User: Which surface of this VOC domain-containing protein does my 64-residue minibinder cover?

Target: MSNPACLISAVTYRDPKAALAWLEAAFGFELVFLIEGEDASVAHAEMSHGASRVMIGGEWSPAHASPASIGGKTTQTIHIYIEGDVDAHCQTAAAAGAEIVEPPATQFYGARTYRCRDLEGHLWTVSADVETVSVEEMEKRSGLKITVAKG

Starting design: GEEDITEEEWTFRPLLPTLEGMQAEIKKGGAKNPAHAKAIDKAIAKLKIEIPKLERARRRRARR

This is the structural model for those sequences.
């Protein structure tokens, strides 16, 4: 049995209960566990995507804010790697209400990607590898100088 | 090594310190939602009981 990932994002929502349902419908995340208060509020939750986890919570402290509460700003984009059809994934997310900010396109490095905002304005990038591209070919396509760090 | 660590152990072992961090922050600043604070307290208590049970079960399997 392999070790799970050691880095997990915690995503803050004004309405984390609605977010759980949305993430399942739009991205196919699966609920791992849910801790509810007696008022049926979400105290803490965790969802899975394959072997990866994401934590979902509300605005339970002054340090925790959804983009919906701060003018649409966020300090991160969460990247989802999938093994399936990125275009179909995008269609499903859009049908669930995602705002598609960059439609599916194949990047110079061989991944097909799209980007969206969820119900509360969090940014998500969804990618699948569709082509293996050498560093030399990446430089040719992009005009960038690319250095691969060891280790 | 941590041979025989189950998926359940890998799920719940890191949850305990996460909830304890939340609890500590709530104690400093007060609870915005008392139901949330109570739920965190209950979950911590439950995990403190359950995680050692998972570890003991793993050790019994490993002795075979």
């Amino acid at each position: 049995m392999s070790n799970p990932a050691c880095l997990i994002s915690a995503v803050t929502y004004r309405d984390p209960k609605a977010a759980l349902a949305w993430l399942e419908a739009a991205f196919g995340f699966e609920l791992v566990f849910l801790i509810e208060g007696e008022d049926a509020s979400v105290a803490h939750a965790e969802m899975s995507h394959g072997a990866s986890r994401v934590m979902i919570g509300g605005e339970w402290s002054p340090a925790h804010a959804s983009p919906a509460s701060i003018g649409g700003k966020t300090t991160q984009t969460i990247h989802i790697y999938i093994e399936g059809d990125v275009d179909a994934h995008c269609q499903t997310a859009a049908a669930a209400g995602a705002e598609i900010v960059e439609p599916p396109a194949t990047q110079f490095y061989g991944a097909r990607t799209y980007r969206c905002r969820d119900l509360e304005g969090h940014l998500w990038t969804v990618s699948a590898d569709v082509e293996t591209v050498s560093v030399e070919e990446m430089e040719k396509r992009s005009g960038l100088k690319i250095t691969v760090a060891k280790g | 090594g941590e041979e025989d660590i189950t998926e359940e152990e890998w799920t719940f072992r890191p949850l305990l310190p996460t909830l304890e961090g939340m609890q500590a922050e709530i104690k400093k600043g007060g609870a915005k939602n008392p139901a949330h604070a109570k739920a965190i307290d209950k979950a911590i208590a439950k995990l403190k009981i359950e995680i050692p049970k998972l570890e003991r079960a793993r050790r019994r399997r490993a002795r075979r």

Reply: Its two helices cover a set of strands, including target F33, I35, H44 and R53, and reach loop residues such as target P4 and W60. Every structure and outcome discussed here is computed, not measured.

User: Binder I5, in a loop, only grazes target M1. Does I5→M help or hurt?

Reply: Neither: predicted binding is about the same. Methionine finds no lasting partner, and binder N33 loses its hydrogen bond to target S41. The starting design stays.

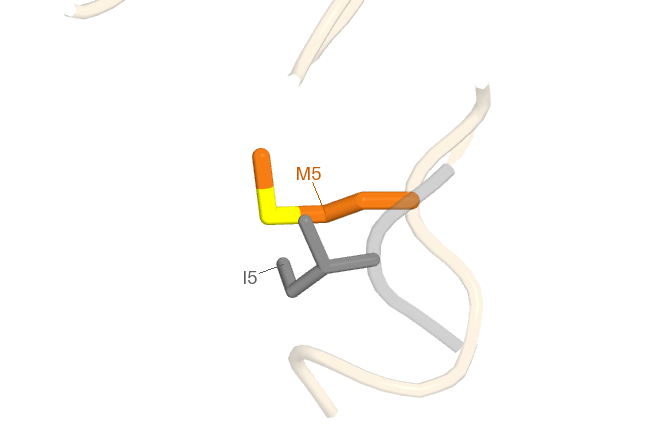
I5→M, with the old side chain gray and the new one orange; target residues, otherwise blue, are too distant to appear. Dashes in these pictures mark polar contacts in a single prediction; a bond that most other predictions lack is treated as absent in the text.

User: Binder L15 rests on target F33, and binder T18 brushes target H44 and M55. Is the variant with L15→N and T18→Y worse at binding than the start?

Reply: No, it's predicted to be better, and both substitutions are kept. The binder shifts. Its N15 still meets target F33 and adds hydrogen bonds to H44 and E46. Its Y18 lies against target A10, H44, M55 and W60, hydrogen-bonding to the last. Polar pairing and fuller packing could both contribute, but their shares can't be separated.

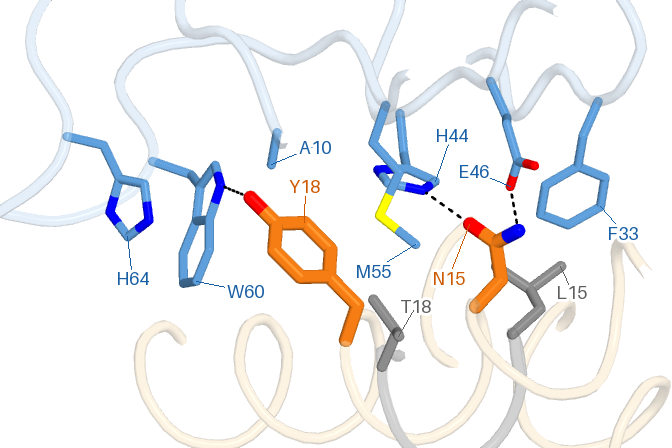
L15→N and T18→Y among target A10, F33, H44, E46, M55 and W60.

User: Binder F12 touches target F33, and binder A43 touches target I35. Does F12→P with A43→V weaken or strengthen the association?

Reply: It weakens the predicted association, so neither is kept. Valine reaches target F33 as well as I35, but proline makes no stable contact. The binder moves, and its E7 loses a salt bridge to target R53. Proline may distort the first helix while removing an aromatic contact, though valine could share the blame.

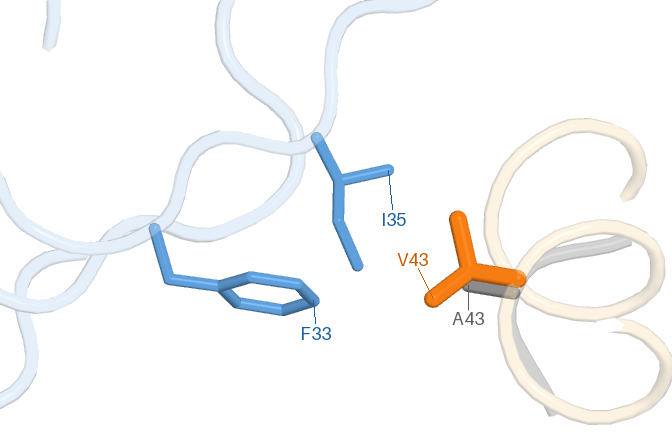
A43→V beside target F33 and I35.

User: Binder E25 lies against target W60 and S61. How does E25→D alter the interaction?

Reply: The modelled interaction is enhanced, making this the best design so far. Aspartate touches the same residues, while binder K32 gains a hydrogen bond to the backbone of target E59. The shorter side chain, with the same charge, may let the binder settle against this target loop.

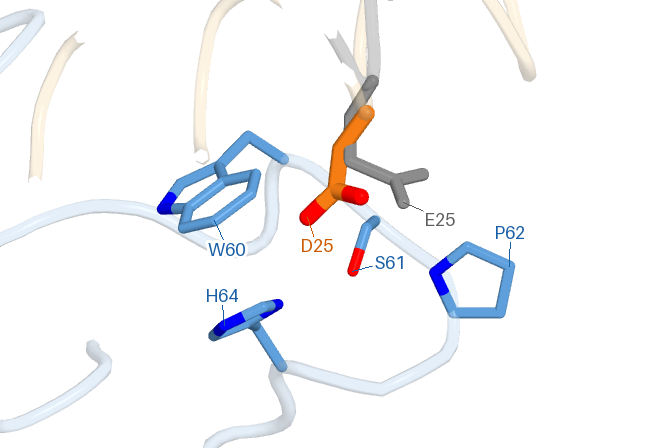
E25→D beside target W60, S61, P62 and H64.

User: Binder E7 touches target M1 and forms a salt bridge with R53. Binder N15 meets target F33 and hydrogen-bonds to H44 and E46. Which direction does binding move with E7→T and N15→Y?

Reply: Sharply downward in the prediction, and both are dropped. The binder can't be placed reliably, so its new contacts are unknown. Removing the charge or crowding a polar site with a ring could each be responsible.

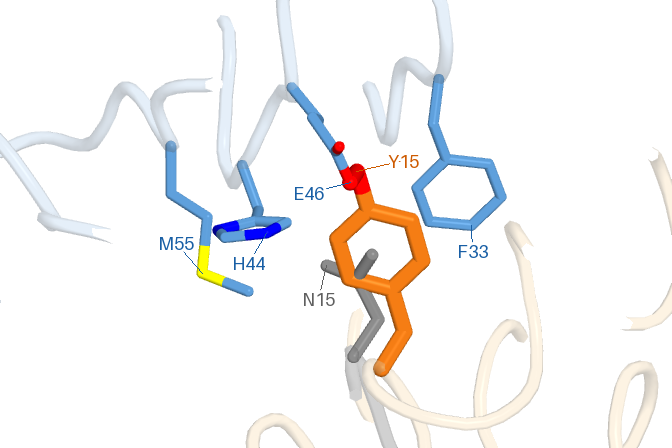
N15→Y with target F33, H44, E46 and M55.

User: Binder N33, in the loop between the helices, hydrogen-bonds to target D39 and S41. Binder H36 hydrogen-bonds to target S41 and touches V42 and A43. Does N33→R with H36→I help or hurt?

Reply: It hurts predicted binding badly, and neither is kept. Arginine has no steady partner, and isoleucine touches target S41 and A43 with a side chain that can't hydrogen-bond. Losing the polar links from both positions is a plausible cause.

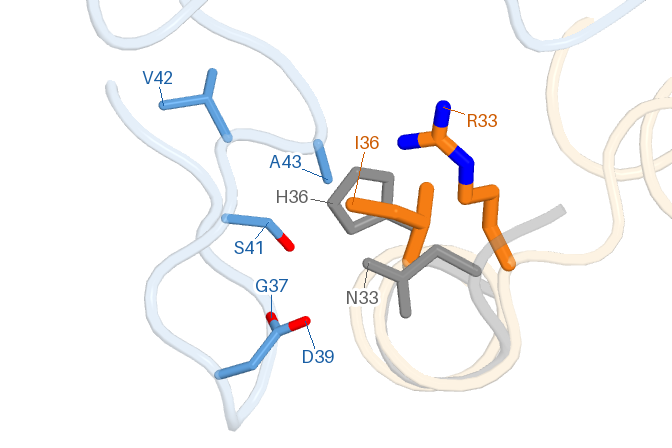
N33→R and H36→I near target G37, D39, S41, V42 and A43.

User: Binder Y18 contacts target A10, H44, M55 and W60, and binder D25 contacts target W60 and S61. Is the variant with Y18→T and D25→E worse than the best design so far?

Reply: Yes, it's predicted to be far worse, so Y18 and D25 stay. Threonine reaches only target H44. Glutamate keeps its neighbours, but binder K32 loses its bond to target E59. Glutamate was already the less favored choice here, and the space left by the ring probably adds to the cost.

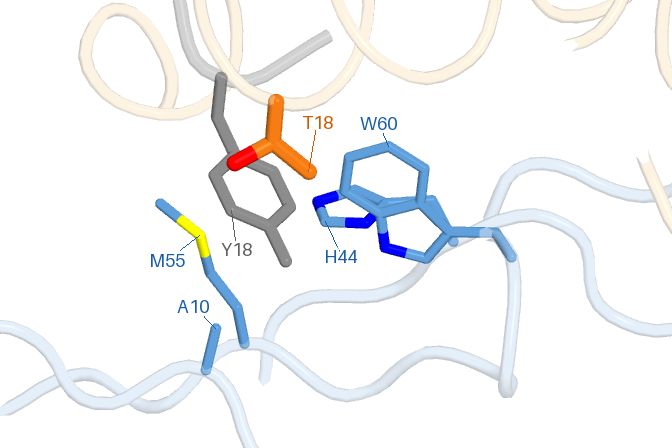
Y18→T with target A10, H44, M55 and W60.

User: Binder E2, near the chain's start, skims target N3, and binder A35, in the second helix, sits on target G37. Does E2→D with A35→I weaken or strengthen the association?

Reply: It greatly weakens the computed association, and both are discarded. Aspartate holds no contact, while isoleucine touches target G37 and D39. The binder shifts, its E7 leaving target R53 and its W10 leaving target N3 and P4. Bulk at position 35 may lever it out of place, though this pair doesn't isolate that.

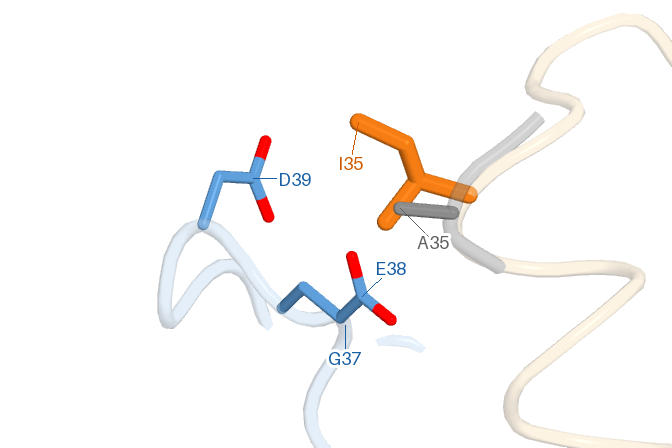
A35→I beside target G37, E38 and D39.

User: Binder L19, in the first helix, nestles against target I35 and H44. How does L19→I alter the interaction?

Reply: The predicted interaction is diminished, so leucine stays. Isoleucine keeps both partners and adds target F33, but contacts rearrange along the helix: binder F12 and R13 meet target R53, while binder E7 loses its salt bridge and W10 leaves target N3 and P4. Branching close to the backbone may change how the helix sits.

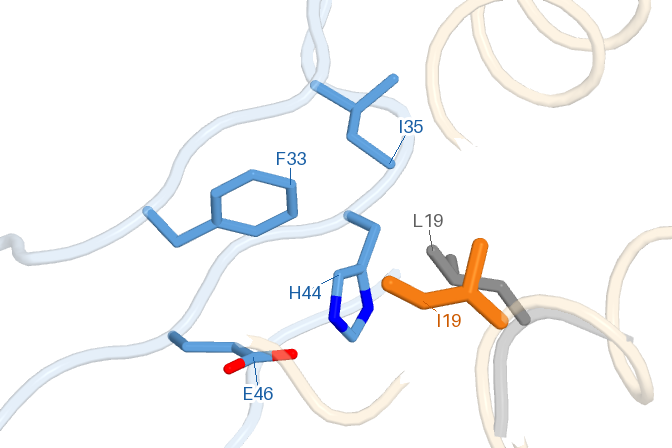
L19→I among target F33, I35, H44 and E46.

User: Binder A43, in the second helix, touches target I35. Which direction does binding move with A43→S?

Reply: Nowhere; predicted binding stays about flat, and alanine remains. Serine touches target I35 too, suggesting that either small side chain fits.

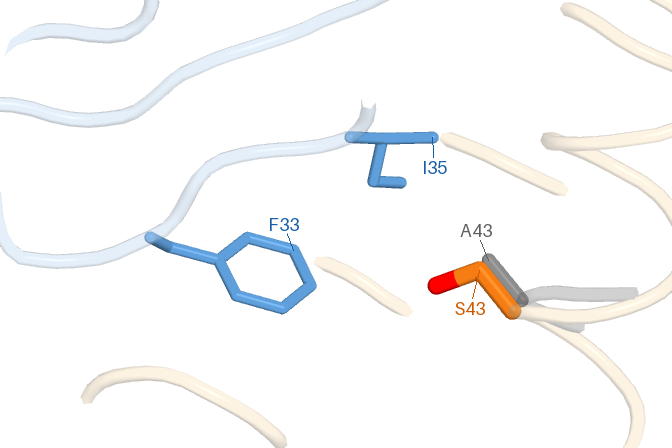
A43→S beside target F33 and I35.

User: Binder H36 hydrogen-bonds to target S41 and contacts V42 and A43, while binder I40 leans on target I35. Does H36→Y with I40→L help or hurt?

Reply: It hurts considerably in the prediction, and neither carries forward. Tyrosine retains only target A43, leucine scarcely reaches target I35, and binder K32 loses its bond to target E59. The missing hydrogen bonds and looser packing may both matter.

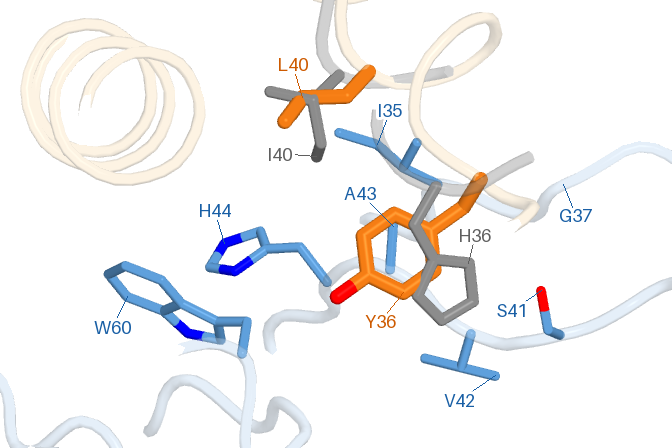
H36→Y and I40→L near target I35, S41, V42, A43 and W60.

User: Back to binder L19, against target I35 and H44. Is the L19→Q variant worse than the best design so far?

Reply: Yes, its expected binding is far worse, so it is set aside. Glutamine keeps both contacts and even hydrogen-bonds to target H44, so the contacts alone don't explain the drop. Perhaps burying a polar amide costs more than that bond repays.

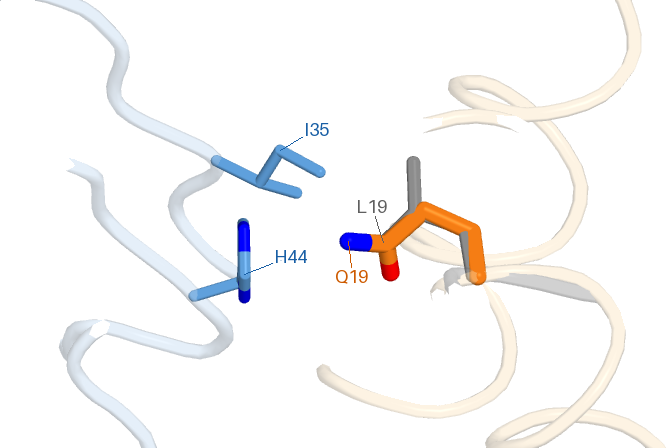
L19→Q beside target I35 and H44.

User: Binder A35 rests on target G37. Does A35→Y weaken or strengthen the association?

Reply: It weakens the modelled association severely and isn't kept. Tyrosine spreads over target G37, E38 and D39, yet distant binder E7 and W10 lose contacts, as in the variant with isoleucine here. A large side chain seems to gain local contact at the expense of the overall fit.

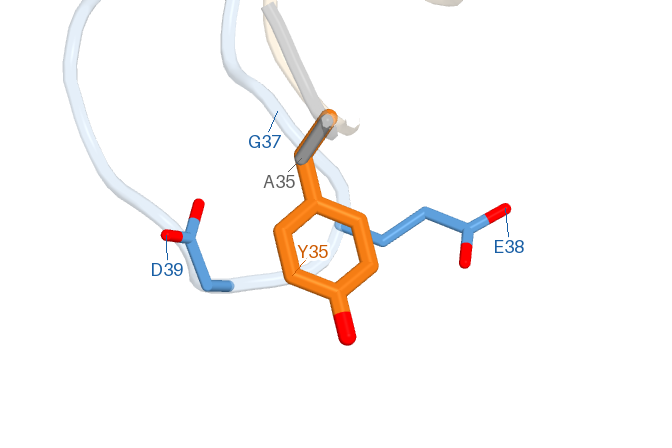
A35→Y beside target G37, E38 and D39.

User: With binder A35 on target G37, and binder H36 against target S41, V42 and A43, how do A35→S and H36→D alter the interaction?

Reply: The predicted interaction is enhanced, and both join the best design so far. Serine touches target E38 and hydrogen-bonds to its backbone. Aspartate preserves the bond to target S41 and the contact with A43. Binder N33 loses its hydrogen bonds and binder K38 its salt bridge to target E38, but binder I26 regains target W60. Compact polar groups appear to suit this patch, though neither substitution can be credited alone.

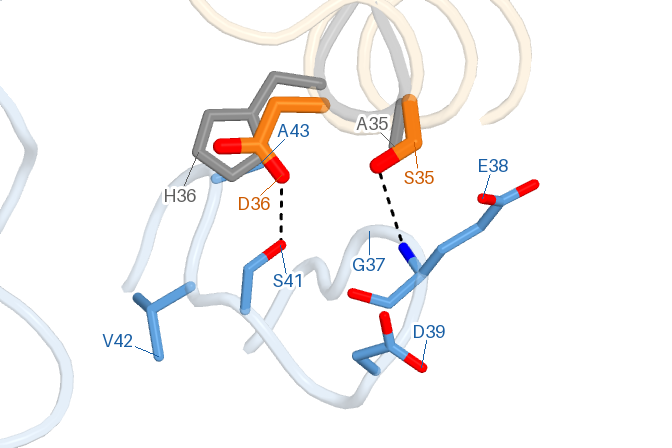
A35→S and H36→D with target G37, E38, D39, S41, V42 and A43.

User: Binder Y18 contacts target A10, H44, M55 and W60, and binder D36 hydrogen-bonds to target S41 and touches A43. Which direction does binding move with Y18→T and D36→N?

Reply: Downward, as computed, so both are dropped. Threonine touches only target M55, while asparagine keeps aspartate's contacts. That points to the lost ring, although removing the charge may also count.

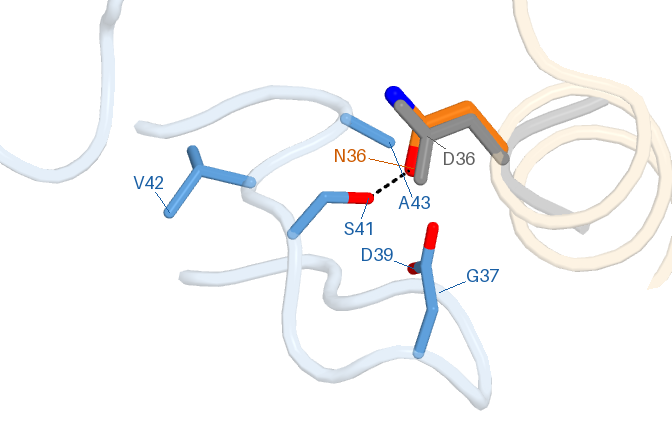
D36→N near target G37, D39, S41, V42 and A43.

User: Binder P14, within the first helix, touches target I8. Does P14→V help or hurt?

Reply: It helps predicted binding and is kept. Valine touches the same target I8, and binder W10 loses target N3, so the contacts offer no clear explanation. Valine may steady the helix by restoring the backbone NH that proline lacks.

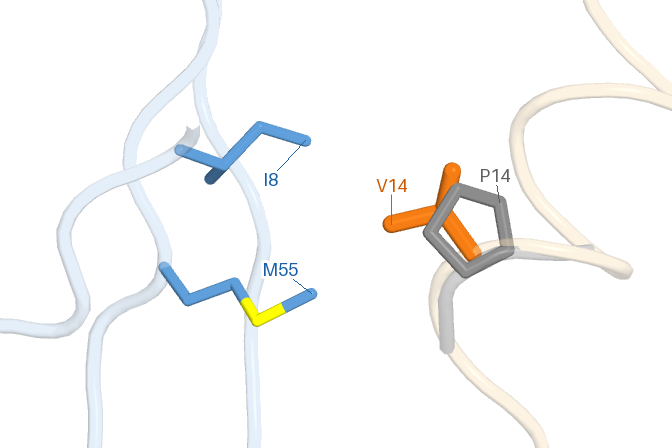
P14→V beside target I8 and M55.

User: Which design comes out best overall?

Reply: The one carrying P14→V, L15→N, T18→Y, E25→D, A35→S and H36→D. It is predicted to bind far better than the start, with a confidently modelled interface.

Final design: GEEDITEEEWTFRVNLPYLEGMQADIKKGGAKNPSDAKAIDKAIAKLKIEIPKLERARRRRARR

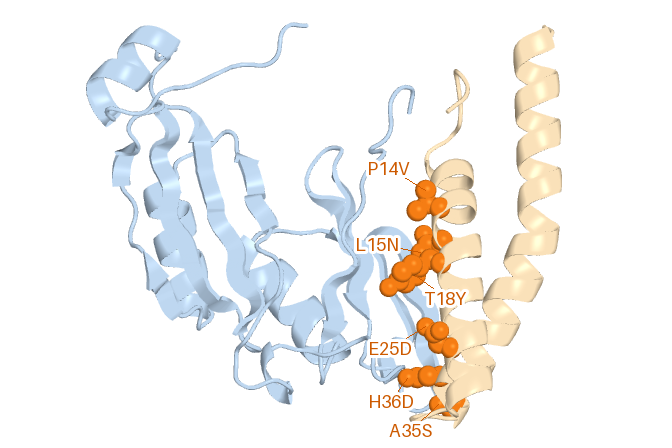
The final complex, with the target pale blue, the binder pale orange and side chains that differ from the start as orange spheres.

User: What does this target want from a binder?

Reply: On the first helix, the predictions favor an aromatic ring at binder position 18, spanning target A10, H44, M55 and W60, and leucine at 19, against target I35 and H44. Alongside that tyrosine, they favor asparagine at 15, pairing with target H44 and E46. They prefer valine to proline at 14, over target I8, and the shorter acid at 25, by target W60 and S61.

On the second helix, they favor a small residue at binder position 35 and a hydrogen-bonding partner for target S41 at 36, with serine and aspartate the best pair tried. The best design also retains binder E7 against target R53, binder F12 on target F33 and binder I40 on target I35, though these were only changed in paired substitutions.

The predictions argue against bulk at binder position 35 and isoleucine or glutamine at 19. On the less direct evidence of pairs, they also discourage shrinking 18, proline at 12, tyrosine at 15, and isoleucine or tyrosine at 36. Extra local contacts aren't enough: they can come with a poorer predicted fit overall.